The site at issue on this target, a Nonomuraea protein of the peptidase inhibitor family I36, poses a mixed chemical problem: exposed phenylalanines and leucines lie close to both acidic and basic side chains. A binder has to cover the greasy surface without stranding the charges around it. Every structure and binding change described here is a computational prediction, not an experimental observation.

Target sequence: MFSRVARSLAAPALATLAAMAIATSTATPASAATTAGAAVAADKLALCKPGMFCIFGDTGYRGLFFGSATNVPNVGTATAPFGFNINDHTSSFWNRTGRTMCLFTHTNFRTPLQWQRANSTAIAVGIPPNEFTPNVGKLANDATSSFAACAQT

Starting design, a 67-residue minibinder: QRERERRKQRERKRVVRRMLSYLRKHGASPAVIAVFAAAKAAADAGEDITNDTIDALNALFEDFIDQ

The predicted pose of the binder on its target:
């Protein structure tokens, strides 16, 4: 019950990119999208669609991408067309769900991870709705095996 | 760090190969297939797959999947 992938028109052809940018000028979807766009590059807005929790294999929302609208008990075998081994290098995220999300070091939602707030040394466990970080920090880096709403039990 | 970067490149190559196989199987356009095939060929020749390349491939793949 989750979209496998976010969609964007980032083709190698310049015209395709321009068309996607023009199409995304859809009548100001919620000011939240504008706020997120200031912190996250525009092409990432098309990848990480509303309702998804999204993880990235490198800092700055770069690298291999995986997103899900539902809880993911095993990121390494998640149901994208292929299991992506992104759990080795989950380095940034974006929570576009309406729920507080948690990262876990083990599969099946075991052992919540601590992550570092953007532009801060503050450490947190729960990821509030619309929260994002370009760098999850040392404690969460190289550690995420599952993710889910923190109150899923 | 250098060992971690090598592992990252192997993972990227694996994912690009799987994306290319999926696109071929599901009838992606020759232009889209050519982009992924070129990325795979460069990786097979020993070139690192950069973040810029991955960003472009991610966007193309997600666009195809969403159709």
């Amino acid at each position: 019950m989750f979209s496998r992938v976010a969609r964007s028109l980032a083709a190698p052809a310049l015209a395709t990119l321009a068309a996607m940018a023009i199409a995304t000028s859809t009548a100001t979807p919620a000011s939240a999208a504008t706020t997120a766009g200031a912190a996250v590059a525009a092409d990432k807005l098309a990848l990480c669609k509303p309702g998804m929790f999204c993880i990235f294999g490198d800092t700055g929302y770069r690298g291999l991408f995986f997103g899900s609208a539902t809880n993911v008990p095993n990121v390494g075998t998640a149901t994208a067309p292929f299991g992506f081994n992104i759990n080795d290098h989950t380095s940034s995220f974006w929570n576009r769900t309406g729920r507080t999300m948690c990262l876990f070091t083990h599969t099946n939602f075991r052992t919540p991870l601590q992550w570092q707030r953007a532009n801060s040394t503050a450490i947190a466990v729960g990821i509030p709705p619309n929260e994002f970080t370009p760098n999850v920090g040392k404690l969460a880096n190289d550690a995420t095996s599952s993710f889910a709403a923190c109150a899923q039990t | 760090q250098r060992e971690r970067e090598r592992r990252k490149q192997r993972e990227r190559k694996r994912v690009v190969r799987r994306m290319l196989s999926y696109l071929r199987k599901h009838g992606a356009s020759p232009a889209v297939i050519a982009v992924f095939a070129a990325a795979k060929a460069a990786a097979d020749a020993g070139e690192d797959i950069t973040n810029d390349t991955i960003d472009a491939l991610n966007a193309l793949f997600e666009d195809f999947i969403d159709q």

The binder meets the target with helices 1 and 3. Each variant is built on, and compared with, the parent sequence, meaning the best design up to that point. Mutations are always in the binder.

The first variant is p.Glu62Tyr, in helix 3, where the glutamate rests against the target's Leu47 and Phe65. It is predicted to bind more tightly and becomes the parent sequence. Tyrosine keeps both neighbors and hydrogen-bonds to the Phe65 backbone, while binder Ile65 reaches target Phe82. A ring probably suits this nonpolar patch better than a carboxylate does.

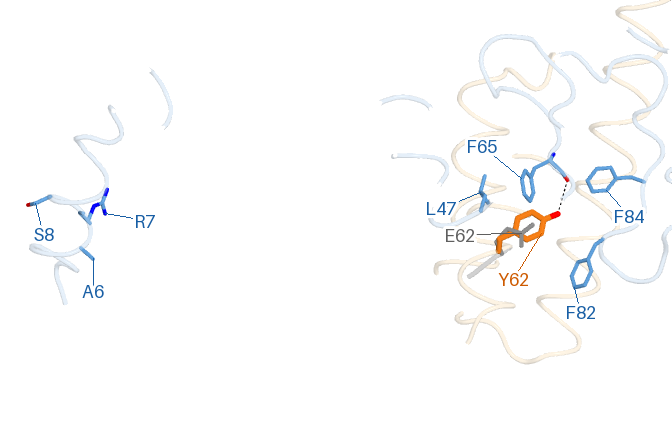
Mutation p.Glu62Tyr near Leu47 and Phe65, with the old side chain in gray, the new one in orange and target residues in blue. In every panel, a dashed line is a polar contact in that particular model; the discussion ignores those that don't recur across predictions.

In helix 1, p.Arg18Phe replaces an arginine that hydrogen-bonds to the backbone of target Gly83. Predicted affinity decreases. The ring leans on the target's Pro81 and Phe82, but evidently this added nonpolar contact brings no net benefit.

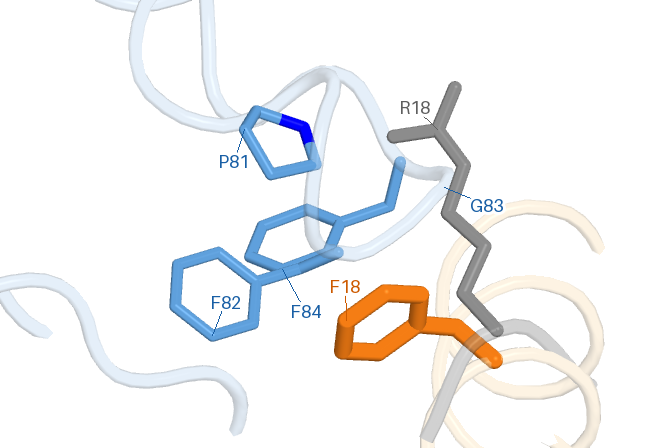
Mutation p.Arg18Phe beside the target's Pro81, Phe82 and Gly83.

Asp55 of helix 3 forms salt bridges with the target's Lys44 and Arg62. With p.Asp55Ile, the modelled interaction gets much weaker, and no reliable binding arrangement emerges. Isoleucine likely leaves those positive charges without a partner.

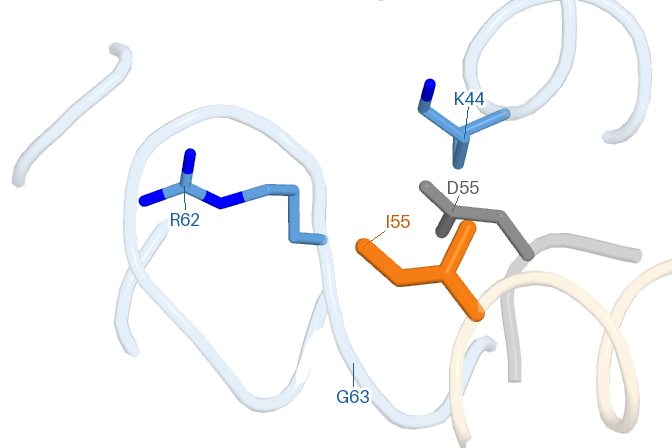
Mutation p.Asp55Ile with target Lys44, Arg62 and Gly63.

The mutation p.Lys25Glu reverses a helix 1 charge that has no lasting contact with the target. Predicted affinity is essentially unchanged. The glutamate also stays clear of the target, which probably explains the indifference.

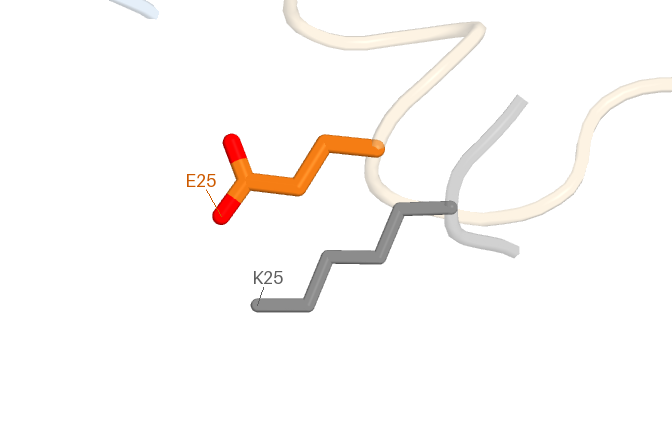
Mutation p.Lys25Glu, with no target residue near enough to draw.

Another variant, p.Arg18Val, removes the arginine's hydrogen bond to target Gly83. The modelled interaction holds steady, and the parent sequence stays. Valine only grazes target Phe82, so the bond seems dispensable, and the earlier phenylalanine's penalty may come from its bulk.

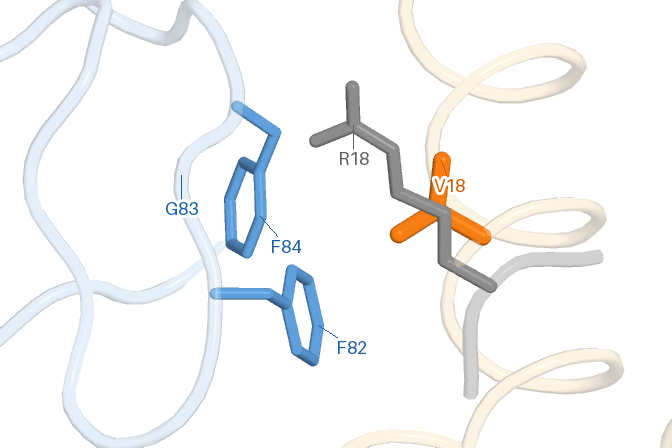
Mutation p.Arg18Val near target Phe82, Gly83 and Phe84.

Asn51 of helix 3 hydrogen-bonds to target Asp58 and lies against target Arg62. The p.Asn51Trp variant is predicted to bind far more weakly. It cannot be placed on the target with confidence, perhaps because an indole fits poorly between those charged residues.

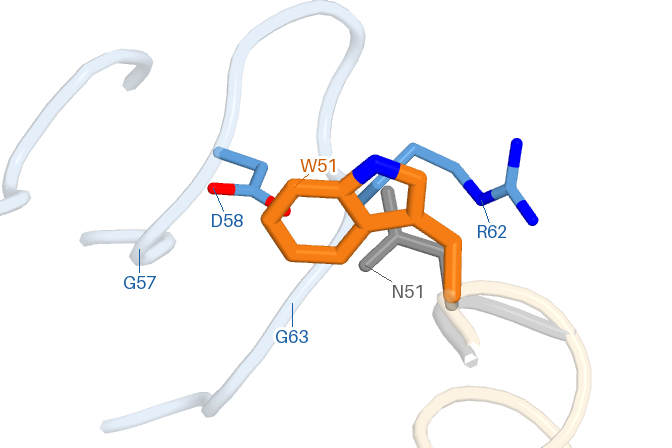
Mutation p.Asn51Trp, overlaid on the parent sequence's pose, near target Asp58 and Arg62.

A combined variant carries p.Arg4Tyr, p.Arg7Asp and p.Asp55Val. The old residues form salt bridges to the target: Arg4 with Asp142, Arg7 with Asp88, and Asp55 with Lys44 and Arg62. Predicted affinity decreases sharply, and the binder's placement becomes uncertain. Losing Asp55 could be enough, given the isoleucine result, but the effects are not separated.

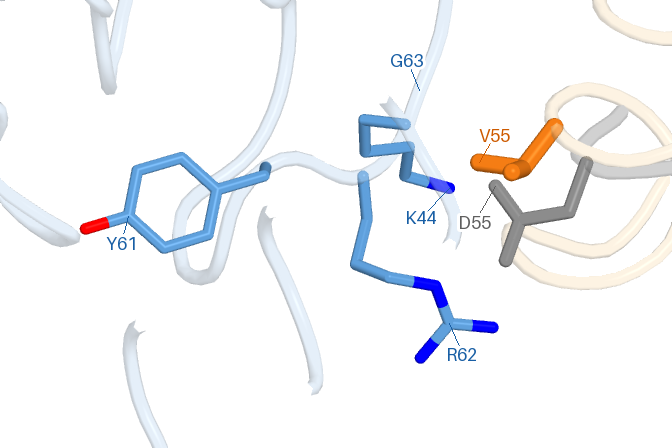
Mutation p.Asp55Val, superimposed on the parent sequence's pose, with target Lys44 and Arg62.

The mutation p.Asn51Gln lengthens the amide that contacts the target's Asp58 and Arg62 by one carbon. The modelled interaction gets much weaker, with no dependable complex to inspect. Keeping an amide is evidently not enough, which suggests that shape matters here.

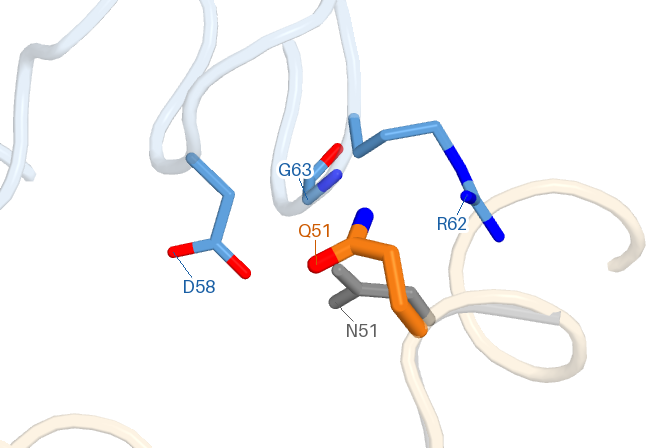
Mutation p.Asn51Gln, placed in the parent sequence's pose, beside target Asp58 and Arg62.

In helix 3, p.Asn51Leu, p.Ile54Phe and p.Ala59Ile come together. Beforehand, Asn51 meets the target's Asp58 and Arg62, Ile54 covers its Gly63 and Leu64, and Ala59 just brushes its Leu47. Predicted affinity increases, and this variant becomes the parent sequence. Leu51 and Phe54 keep their predecessors' neighbors, though without the Asp58 hydrogen bond, and Ile59 reaches target Asp43 and Lys44. Binder Asp55 gains a hydrogen bond to the target's Gly63 backbone, while binder Asn58 switches from that backbone to Phe65's. More buried surface may be the reason, but no single mutation can be credited.

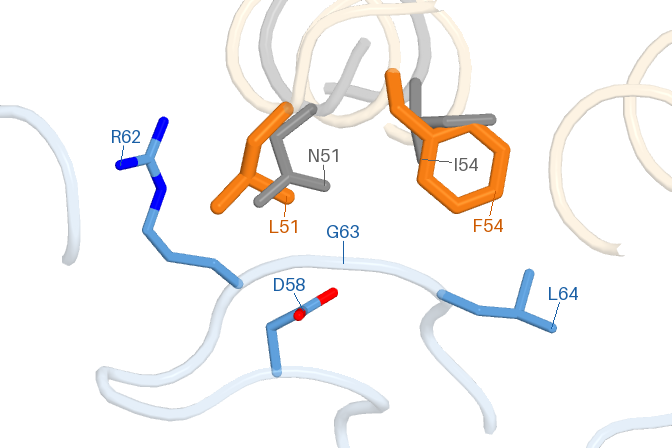
Mutations p.Asn51Leu and p.Ile54Phe against target Asp58, Arg62, Gly63 and Leu64.

Next, p.Asn58Glu alters the helix 3 residue now bonded to the backbone of target Phe65. The variant is predicted to bind about as tightly as before. Glutamate keeps that bond, touches target Leu64 and pairs with target Lys44. However, binder Tyr62 loses its hydrogen bond and binder Phe61 leaves target Phe84, so gains and losses may cancel.

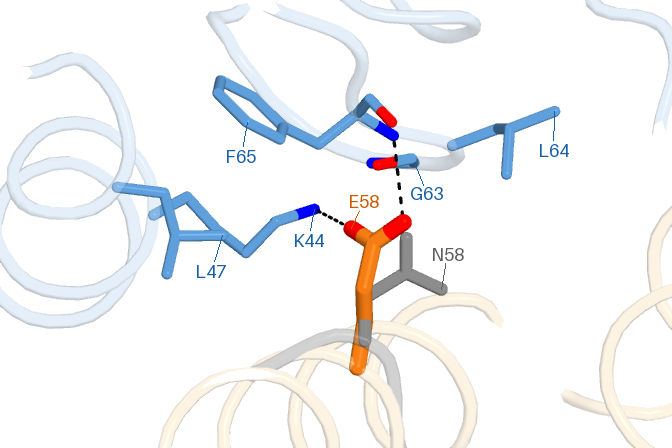
Mutation p.Asn58Glu among target Lys44, Leu64 and Phe65.

With p.Tyr62Phe, the hydroxyl comes off a ring that sits against the target's Leu47 and Phe65 and hydrogen-bonds to the latter's backbone. Predicted affinity stays level. Phenylalanine lacks that bond but also touches target Phe82 and Phe84, suggesting that the ring matters more than the hydroxyl.

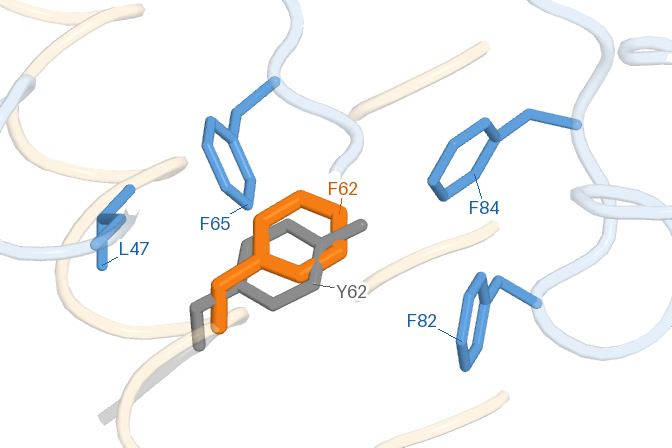
Mutation p.Tyr62Phe with target Leu47, Phe65, Phe82 and Phe84.

Another variant combines p.Met19Gln and p.Tyr22Asp in helix 1 with p.Leu51Met. On the target, Met19 touches Phe84, Tyr22 covers Pro81 and Phe82, and Leu51 adjoins Asp58 and Arg62. The modelled interaction gets weaker. Met51 retains its neighbors, whereas Gln19 and Asp22 disengage. Uncovering the target's aromatic loop is a plausible cause, though no mutation is tested alone.

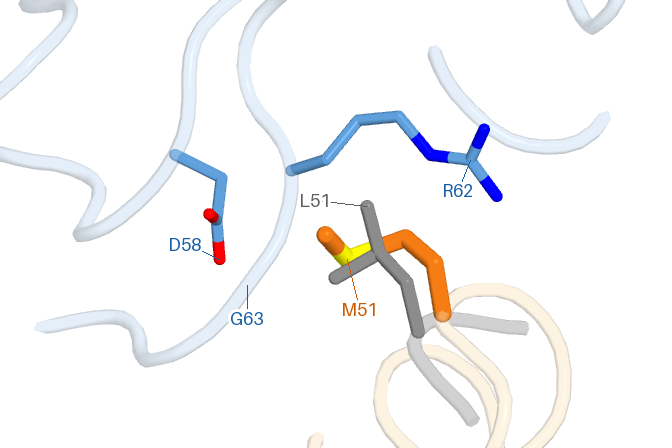
Mutation p.Leu51Met near target Asp58, Arg62 and Gly63.

The mutation p.Asn58Lys puts a positive charge in place of the amide bonded to target Phe65. This variant is predicted to bind much more weakly. The binder shifts: the lysine meets target Leu47 and the Gly63 backbone, while binder Val15 and Met19 lose target Leu64 and Phe84, respectively. Repulsion from target Lys44 would fit, since glutamate is tolerated here.

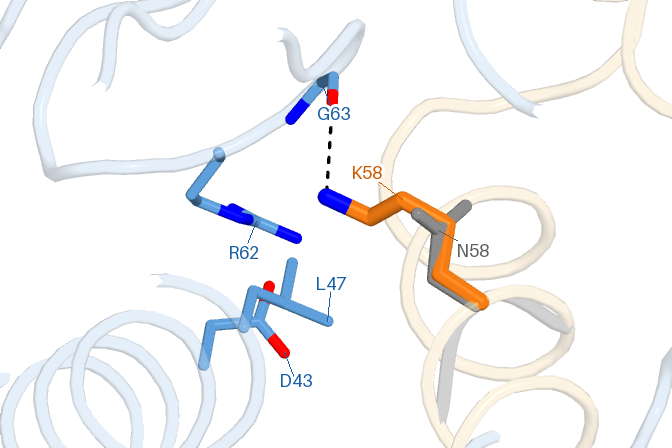
Mutation p.Asn58Lys, with the old binder overlaid on the new pose, near target Leu47 and Gly63.

Asp52 of helix 3 forms a salt bridge with target Arg62, and p.Asp52Lys reverses its charge. Predicted affinity hardly moves. The lysine makes only glancing contact with Arg62, so this bridge appears expendable, perhaps because binder Asp55 still pairs with that arginine.

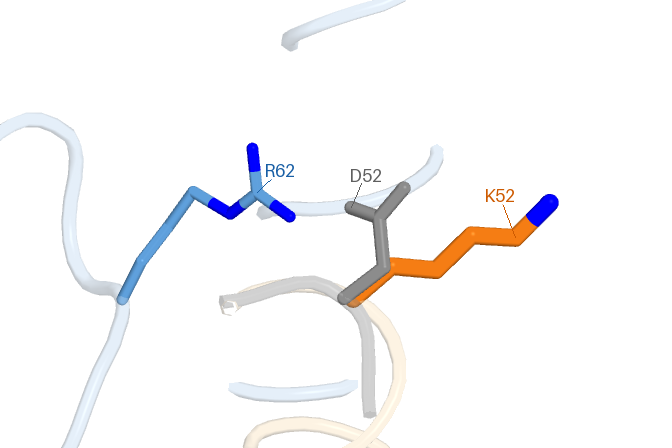
Mutation p.Asp52Lys next to target Arg62.

In helix 1, p.Lys8Glu reverses the charge of a lysine paired with target Asp58. The modelled interaction gets weaker. The glutamate sits close to that aspartate, probably turning attraction into repulsion.

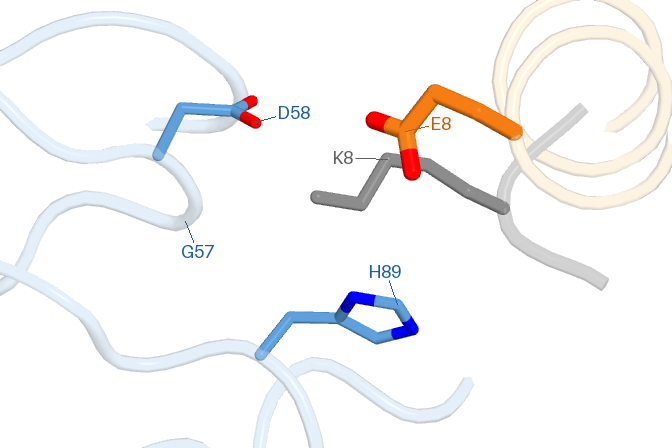
Mutation p.Lys8Glu near target Asp58 and His89.

The mutation p.Tyr62Met swaps the ring against target Leu47 and Phe65 for a flexible chain. Predicted affinity decreases. Methionine touches the target's Leu47 and Phe82 but loses Phe65, as does binder Asn58. With phenylalanine tolerated, this points to a preference for an aromatic side chain.

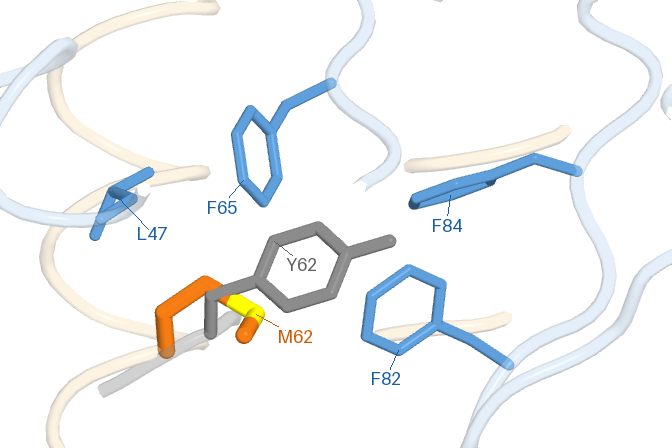
Mutation p.Tyr62Met with target Leu47, Phe65 and Phe82.

Met19 of helix 1 lies against target Phe84. The p.Met19Leu variant is predicted to bind more tightly and becomes the parent sequence. Leucine keeps that contact, although binder Arg18 and Phe61 leave Phe84 and binder Asp66 loses its salt bridge to target Lys49. The contacts do not explain the gain; leucine's lower flexibility may help.

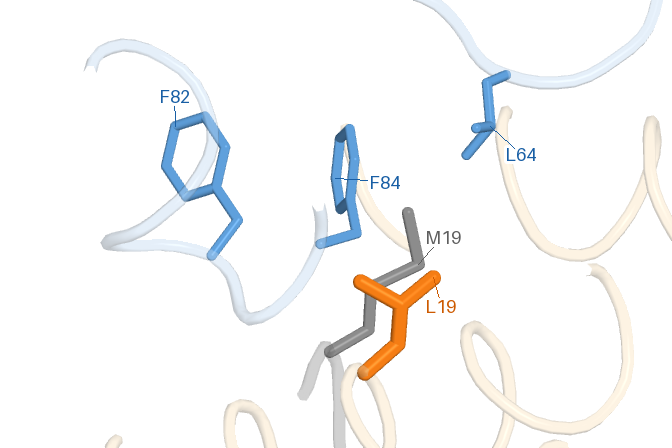
Mutation p.Met19Leu near target Leu64, Phe82 and Phe84.

A further variant joins p.Arg18Phe, p.Ala31Ser and p.Asn58Glu. Arg18 rests on target Gly83, Ala31 in helix 2 has no stable target contact, and Asn58 skims the target around Lys44 and Phe65. The modelled interaction gets weaker. Phe18 spreads over target Pro81 and Phe82 while binder Tyr22 loses Pro81, Ser31 stays out of contact, and Glu58 pairs with target Lys44 while binder Tyr62 loses its hydrogen bond. The earlier single mutations make Phe18 the likeliest cause, without proving it.

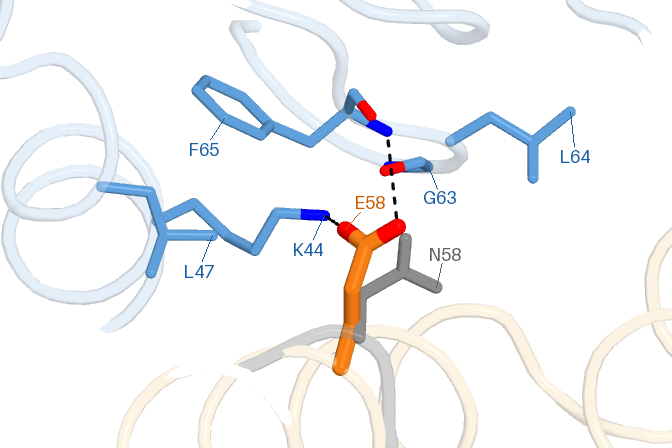
Mutation p.Asn58Glu with target Lys44, Leu64 and Phe65.

The best design overall carries p.Met19Leu, p.Asn51Leu, p.Ile54Phe, p.Ala59Ile and p.Glu62Tyr. It is predicted to bind far more tightly than the starting design, with a confidently modelled interface.

Final design: QRERERRKQRERKRVVRRLLSYLRKHGASPAVIAVFAAAKAAADAGEDITLDTFDALNILFYDFIDQ

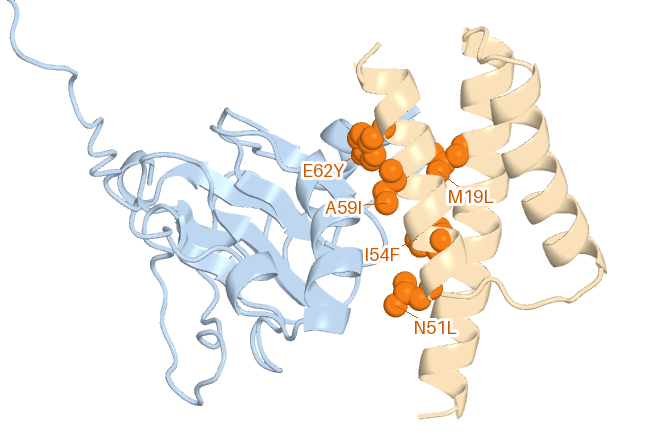
The final complex, with the target in pale blue, the binder in pale orange and side chains that differ from the start as orange spheres.

For this target, the predictions favor nonpolar coverage supported by specific charge pairs. Binder position 55 calls for an aspartate facing target Lys44 and Arg62, and position 8 for a positive charge facing target Asp58. Position 62 prefers an aromatic ring over target Leu47 and Phe65, and position 19 prefers leucine to methionine against target Phe84. Leu51, Phe54 and Ile59 are favored as a set. The binder's Val15, Tyr22, Phe61 and Ile65 complete the cover over the target's Leu64, Pro81, Phe82 and Phe84, though none is tested individually.

The predictions argue against an aliphatic residue at binder position 55, an acid at 8, lysine at 58, phenylalanine at 18, tryptophan or glutamine at 51, and the variant with polar residues at both 19 and 22. Positions 25 and 52 tolerate charge reversal, and an added salt bridge or nonpolar contact does not by itself raise predicted affinity.